# Minibinder design against an EthD domain-containing protein

The target was an EthD domain-containing protein from Gammaproteobacteria.

Target sequence: MIKAISFIFKKPSLSQDQFIEHYENSHAPLARSILEFSHYERNHILNVYDDNPSCISIFKYSSEELLKKTQKILQDYPKDLKEDELKFMDFDKNYYHFVDEEILSIKKFKYKVFSKKEIHNDQLHGLSINKLTDQDKIIFEYGSELDLSTQFETNTVYFCRNYSS

Starting minibinder: MAVFLREARRLLREGDADELKRYLRRAAADDDPDSEYNLSPEARRLIAQFADKMGDEMDEEAAYDAGAFLFWVQLTFELQ

In silico complex, binder last:
Amino acid sequence: MIKAISFIFKKPSLSQDQFIEHYENSHAPLARSILEFSHYERNHILNVYDDNPSCISIFKYSSEELLKKTQKILQDYPKDLKEDELKFMDFDKNYYHFVDEEILSIKKFKYKVFSKKEIHNDQLHGLSINKLTDQDKIIFEYGSELDLSTQFETNTVYFCRNYSS
Amino acid sequence: MAVFLREARRLLREGDADELKRYLRRAAADDDPDSEYNLSPEARRLIAQFADKMGDEMDEEAAYDAGAFLFWVQLTFELQ
Repeated sequence: MIKAISFIFKKPSLSQDQFIEHYENSHAPLARSILEFSHYERNHILNVYDDNPSCISIFKYSSEELLKKTQKILQDYPKDLKEDELKFMDFDKNYYHFVDEEILSIKKFKYKVFSKKEIHNDQLHGLSINKLTDQDKIIFEYGSELDLSTQFETNTVYFCRNYSS
Repeated sequence: MAVFLREARRLLREGDADELKRYLRRAAADDDPDSEYNLSPEARRLIAQFADKMGDEMDEEAAYDAGAFLFWVQLTFELQ
């Protein structure tokens, strides 16, 4: 299983609600129709700060062969995907990491939390430890049954609403 | 690869097409086995081809195309 965690920035001209609506109603269906992957989810950030990403997306590829199909598709970046992304993303700010995932739990949650530091909180359920393949850094991944977004007032913790379909 | 991508993305965000083009050409020409870029011969060839096709202006479309190319290079070559 190959996992990538992407950090997606919205155009400054959009509200977060406008960004989410376009992402889920136009972009996600388009990406599913064009790209090859075994898992695709969007984690829309609820505690947005200036200069922070607006969405953390996760792609998983069950094999190298599946990743190669997506590589081939994106070699000549599809025009429809480019046109859609230019409508709502601040694309040149986007970045991603391949990660080595240690799975703690496969339980699904309405909310997810991504953090650069380990969080010790009984309301959070550990999901994964994600070691970046290109750096000596970790992204901790948690689930939450409750919207705790107002309790996180830092740019090192991303509290998100999960969209996995 | 990380050294290459970090500098290329920095130059892209600065918006100077000539500086990015020159950087890509220098990275592609670096065949030193101890190079910090750690780029394969195939990656270097493709980076050179992209640099040769770049125009002189960094408008929104050109910036998107360069960002998409760097995204693709990472996707294709980083795990090799």

Every structure and binding effect described here, however plausible, was computed rather than measured.

## Contacts with target Q71, D92 and K11

Step 1 made the mutation T76D in the starting design, which served as the template (the best design so far). Binder T76, on helix 4, had rested against target Q71. The variant ranked worse and was dropped. D76 hydrogen-bonded to Q71, but binder R13 and F71 lost their hydrogen bonds with target D92 and Y96, which may have outweighed the gain.

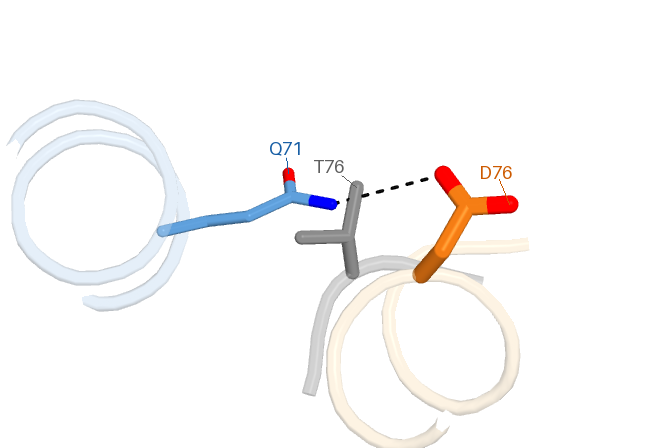
T76D beside target Q71, with the old side chain in gray, the new one in orange and target residues in blue. Here and below, any dashes link polar atoms that lie close in one sampled model; the description keeps to bonds found in a majority of the models.

Step 2 combined R13Y and L46E. Binder R13, on helix 1, had hydrogen-bonded to the backbone of target D92, while L46, on helix 3, had no consistent contact. The pair was predicted to boost binding and entered the template. Y13 lay against target K93, and E46 grazed target Q75. An aromatic ring can suit the long hydrocarbon stem of lysine, but neither mutation was tested alone.

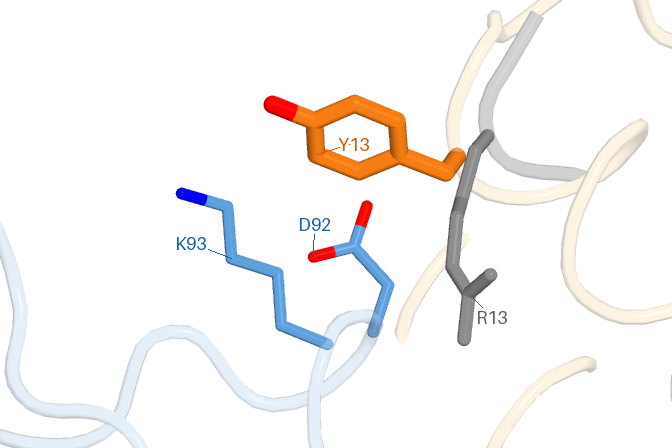
R13Y with target D92 and K93.

Step 3 reversed a charge with E60K. Binder E60, on helix 4, had formed a salt bridge with target K11 and touched target L86. Predicted binding diminished, so E60 stayed. K60 still reached L86 but placed a positive charge near K11, probably turning an attraction into a repulsion.

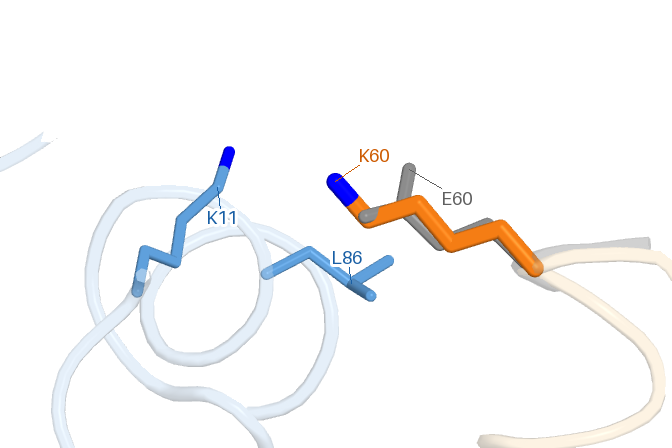
E60K with target K11 and L86.

In step 4, L12Y replaced the helix 1 leucine that sat against target D92. This design ranked worse than the template. Y12 added a hydrogen bond to D92, yet binder E60 lost target K11 and L86, and binder A68 lost target F91. The larger ring may have nudged helix 4 out of position.

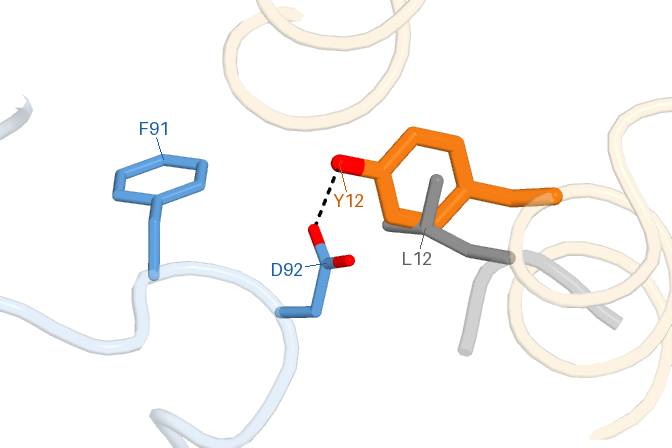
L12Y with target F91 and D92.

## The face of binder helix 4

Step 5 brought together L12V, E46M and L75A. Binder L12 had touched target D92, and E46 had only brushed Q75. L75 had nestled among target L67, T70, Q71, Y96 and F98, with backbone hydrogen bonds to Q71 and Y96. The set was predicted to diminish binding and was discarded. A75 kept the hydrogen bonds but none of the packing, while V12 and M46 made only glancing contacts. Emptying that largely hydrophobic pocket was a likely cost, though it was not isolated.

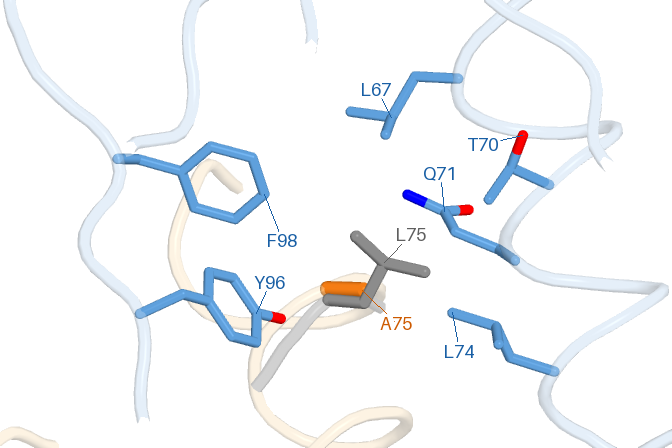
L75A among target L67, T70, Q71, L74, Y96 and F98.

Step 6 introduced F71L, L75V and T76Q. Binder F71 had lain along target N94, Y95 and Y96, with a backbone hydrogen bond to Y96. Binder L75 had filled its pocket, and T76 had touched target Q71. The result ranked far worse, leaving the template unchanged. Q76 still met Q71, but V75 no longer reached target L67 or T70, and L71 only packed against Y96. Both L71 and V75 lacked the backbone bond to Y96, a plausible source of the decline.

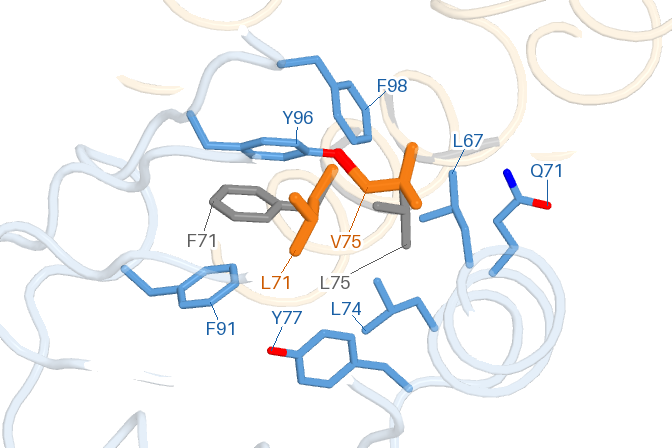
L75V and F71L with target L67, Q71, L74, Y77, F91, Y96 and F98.

Step 7 tried E46T, Y64L and W72L. Binder E46 had been marginal, at target Q75. Y64 had packed against target Y77, K82, E85, L86 and F91 and hydrogen-bonded to E85. W72 had covered target Q71, L74 and Q75 and bonded to the Q71 backbone. The variant ranked far worse and was set aside. No reliable bound arrangement emerged, so its contacts could not be read. Leucine offers neither a flat ring nor a side-chain hydrogen bond donor, and either aromatic could have been missed.

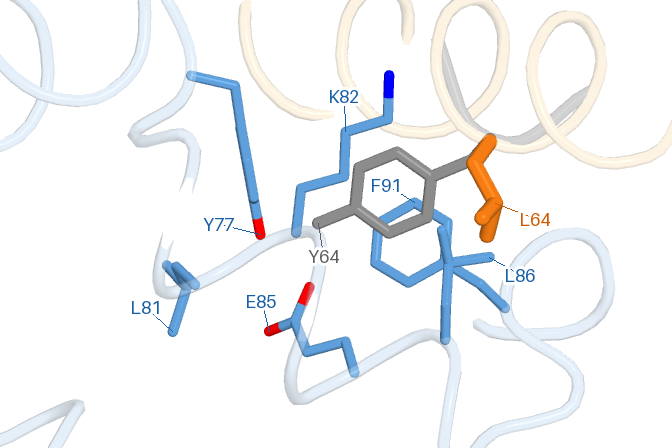
Y64L, laid onto the earlier design's pose, with target Y77, L81, K82, E85, L86 and F91.

Step 8 made only Q74E. Binder Q74 had leaned on target Y96 and hydrogen-bonded to its backbone. Predicted binding diminished sharply, and Q74 was retained. Again the binder could not be placed with confidence. Glutamate has nearly the shape of glutamine but is charged and lacks the amide NH₂, which suggested that Q74 acted as a donor to the target strand.

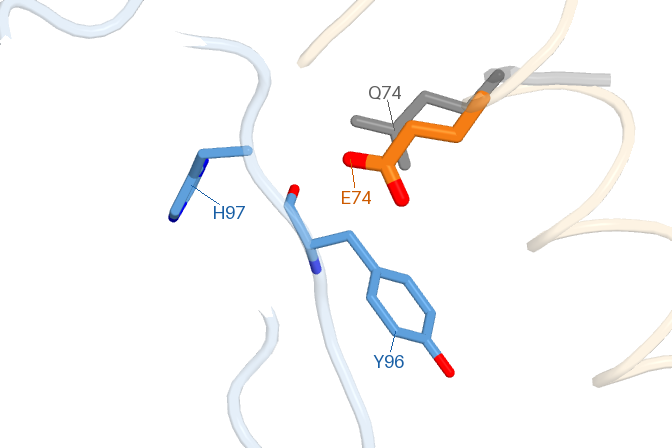
Q74E with target Y96 and H97.

Step 9 paired L12A with Y64D, changing the leucine at target D92 and the tyrosine between target Y77, K82, E85, L86 and F91. The design ranked far worse and was not kept. A12 had no steady partner, and D64 touched only L86. Binder Y13 and E60 also lost their contacts. A short acid probably fitted poorly beside target E85 and the aromatic rings, although L12A may have contributed.

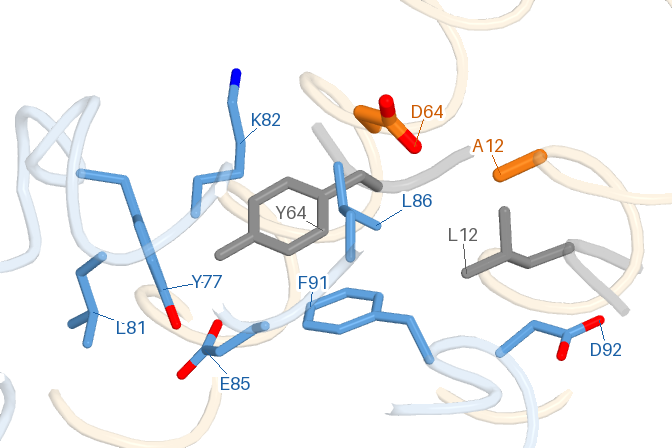
Y64D and L12A with target Y77, L81, K82, E85, L86, F91 and D92.

## The target strand at Y96 and nearby charges

Step 10 combined Y13M, D32S and F71N. Binder Y13 had rested on target K93, the loop residue D32 had no regular partner, and F71 had spanned target N94 to Y96. This variant ranked better and became the template. M13 kept the K93 contact, and S32 stayed out of the interface. N71 preserved both the packing and the backbone hydrogen bond at Y96, so a ring was evidently dispensable there. The contacts did not explain the gain or single out one mutation.

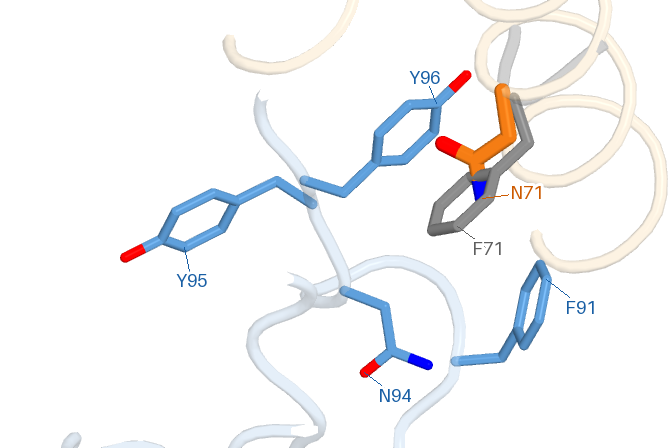
F71N with target F91, N94, Y95 and Y96.

Step 11 tested E60R with E78M. Binder E60 had paired with target K11, whereas E78, in the loop after helix 4, had sat near the like charge of target D134. Together they were predicted to diminish binding greatly, and neither was adopted. M78 packed against D134 without that repulsion, but R60 brought a positive charge up to K11. The parallel with E60K made the lost salt bridge the likelier cause.

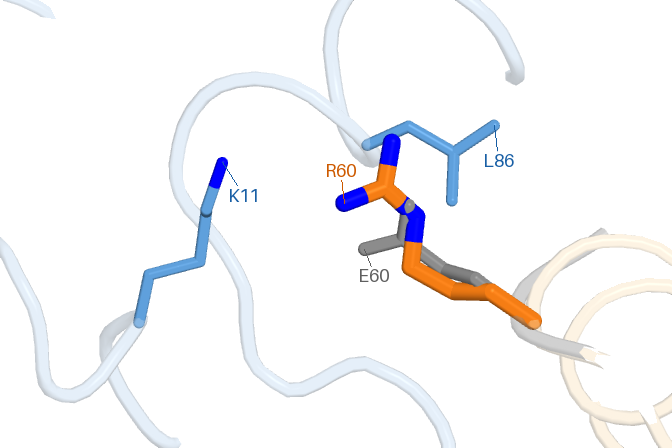
E60R with target K11 and L86.

In step 12, M13R restored the starting arginine in place of the methionine touching target K93. The ranking was about the same, and M13 remained. R13 regained its hydrogen bond to the backbone of target D92, apparently an even trade for the K93 contact.

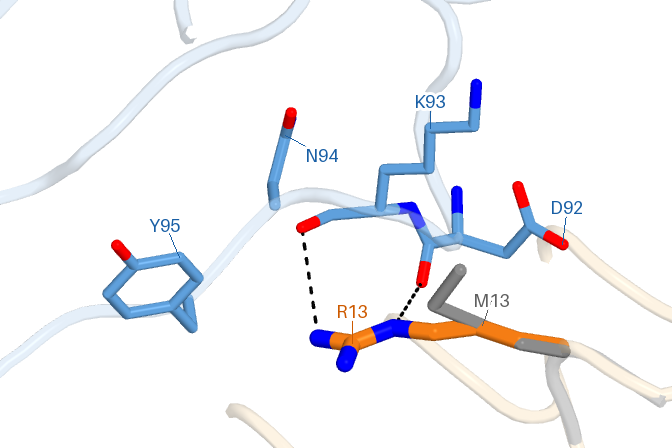
M13R with target D92, K93, N94 and Y95.

Step 13 used Q74M to replace the binder glutamine bonded to the backbone of target Y96. It ranked far worse, so the template stood. M74 touched more of the target, reaching Y96, H97 and D134, but made no hydrogen bond. Together with Q74E, this implied that the amide mattered more than size or extra packing.

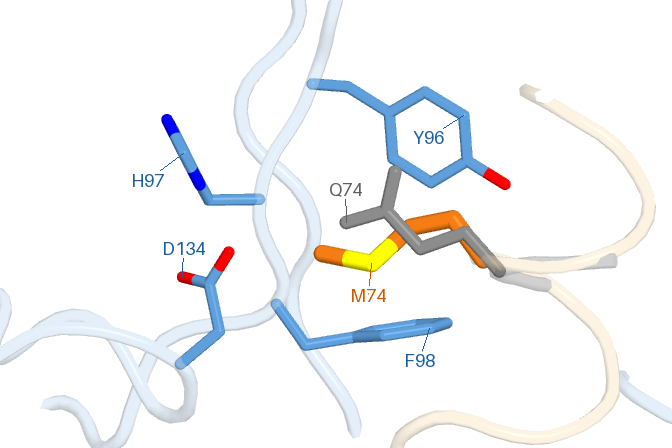
Q74M with target Y96, H97, F98 and D134.

## Around target K82, F91 and D92

Step 14 made L12F at the binder leucine next to target D92. The mutation was predicted to diminish binding and was rejected. F12 still packed against D92, and binder M13 now touched it too, so the contacts offered no clear explanation. As with L12Y, a ring may have been too bulky here.

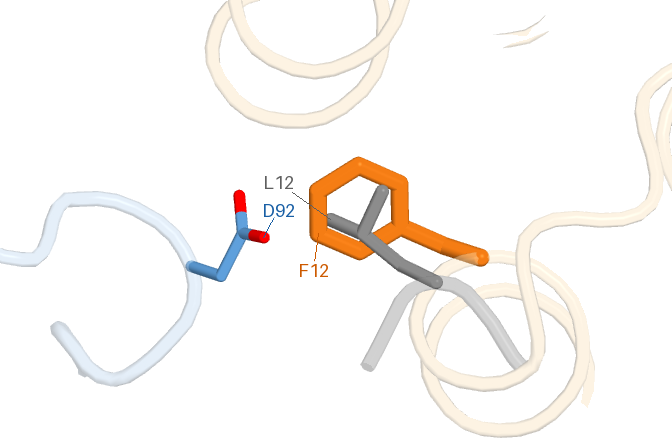
L12F beside target D92.

Step 15 grouped L12N, E61K and A63S. Binder L12 and A63 had both touched target D92, and E61 had formed a salt bridge with target K82. Predicted binding was essentially unchanged, and the template was kept. N12 and K61 only skimmed D92 and K82 respectively, while S63 hydrogen-bonded to D92. That bond may have offset the losses, or the lost contacts may have counted for little.

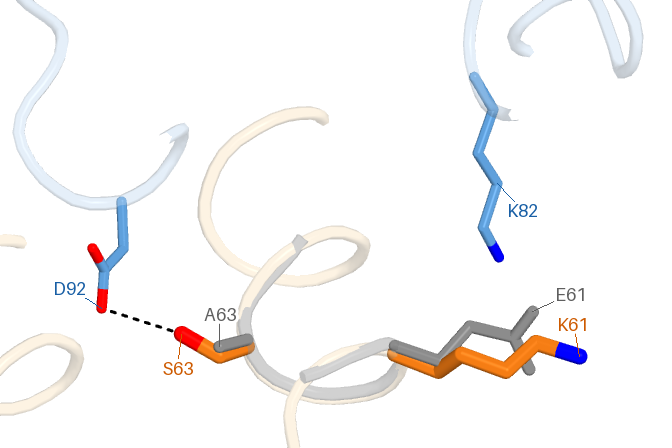
E61K and A63S with target K82 and D92.

Step 16 introduced G67I on binder helix 4, where the glycine had scarcely touched target F91. The variant ranked far worse and was discarded. I67 pressed against F91 and D92, but binder L12 lost D92 and binder A68 lost F91. The branched side chain probably acted as a wedge where the helix needed to lie close.

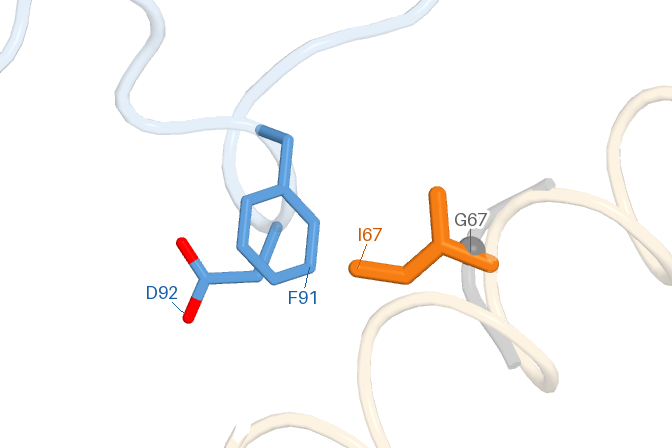
G67I with target F91 and D92.

Step 17 made Y64H. Binder Y64 had packed against target Y77, K82, L86 and F91 and hydrogen-bonded to E85. This mutation was predicted to boost binding and was carried into the template. H64 kept all of those contacts, and binder W72 added packing against target Q71. Unlike the leucine and aspartate tried here, histidine retained a flat ring with a hydrogen bond donor, and its smaller size may have allowed a closer fit.

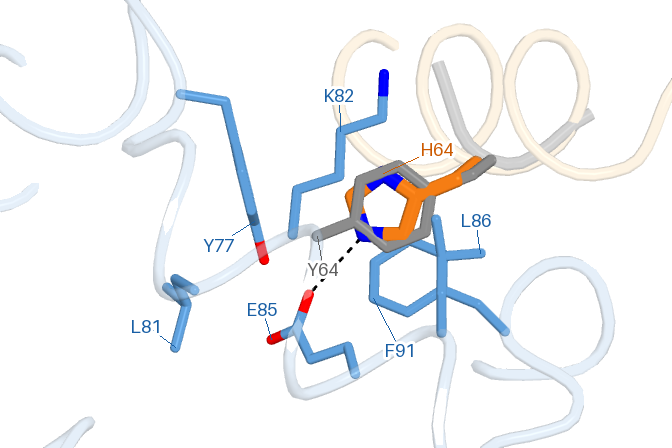
Y64H with target Y77, L81, K82, E85, L86 and F91.

## The whole interface

The design from step 17 was the best overall. It ranked far better than the start and had a confidently predicted interface, carrying R13M, D32S, L46E, Y64H and F71N.

Final sequence: MAVFLREARRLLMEGDADELKRYLRRAAADDSPDSEYNLSPEARREIAQFADKMGDEMDEEAAHDAGAFLNWVQLTFELQ

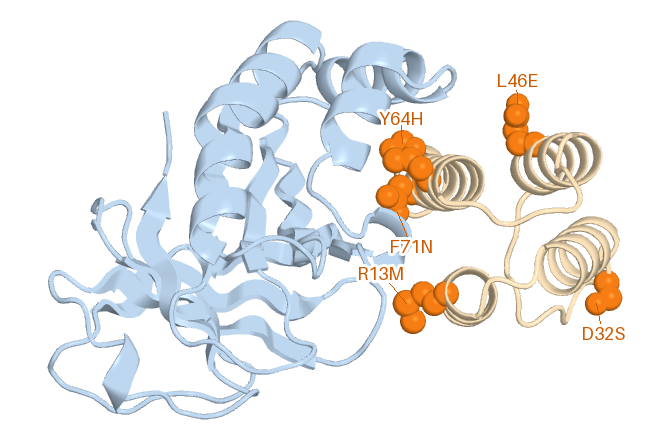
The final complex, with the target in pale blue, the binder in pale orange and the side chains that differ from the start as orange spheres.

The predictions favored a binder that laid helix 4 closely against the target. They called for glutamine at binder position 74, bonded to the backbone of target Y96, and for an acid at 60, facing target K11. Position 64 did best with a ring able to hydrogen-bond to target E85, histidine ahead of tyrosine. Glycine at 67 left room for target F91. Leucine at 75, in the pocket of target L67, T70, Y96 and F98, and tryptophan at 72, over target Q71 to Q75, also appeared worth keeping, though both were changed only in combinations.

There was more freedom at binder position 13, and position 71 accepted phenylalanine or asparagine, each with the backbone bond to target Y96 intact. The predictions disfavored positive charge at 60, aromatic rings at 12, bulk at 67, aspartate at 76 and loss of the amide at 74. An added contact did not help when it came at the expense of established ones.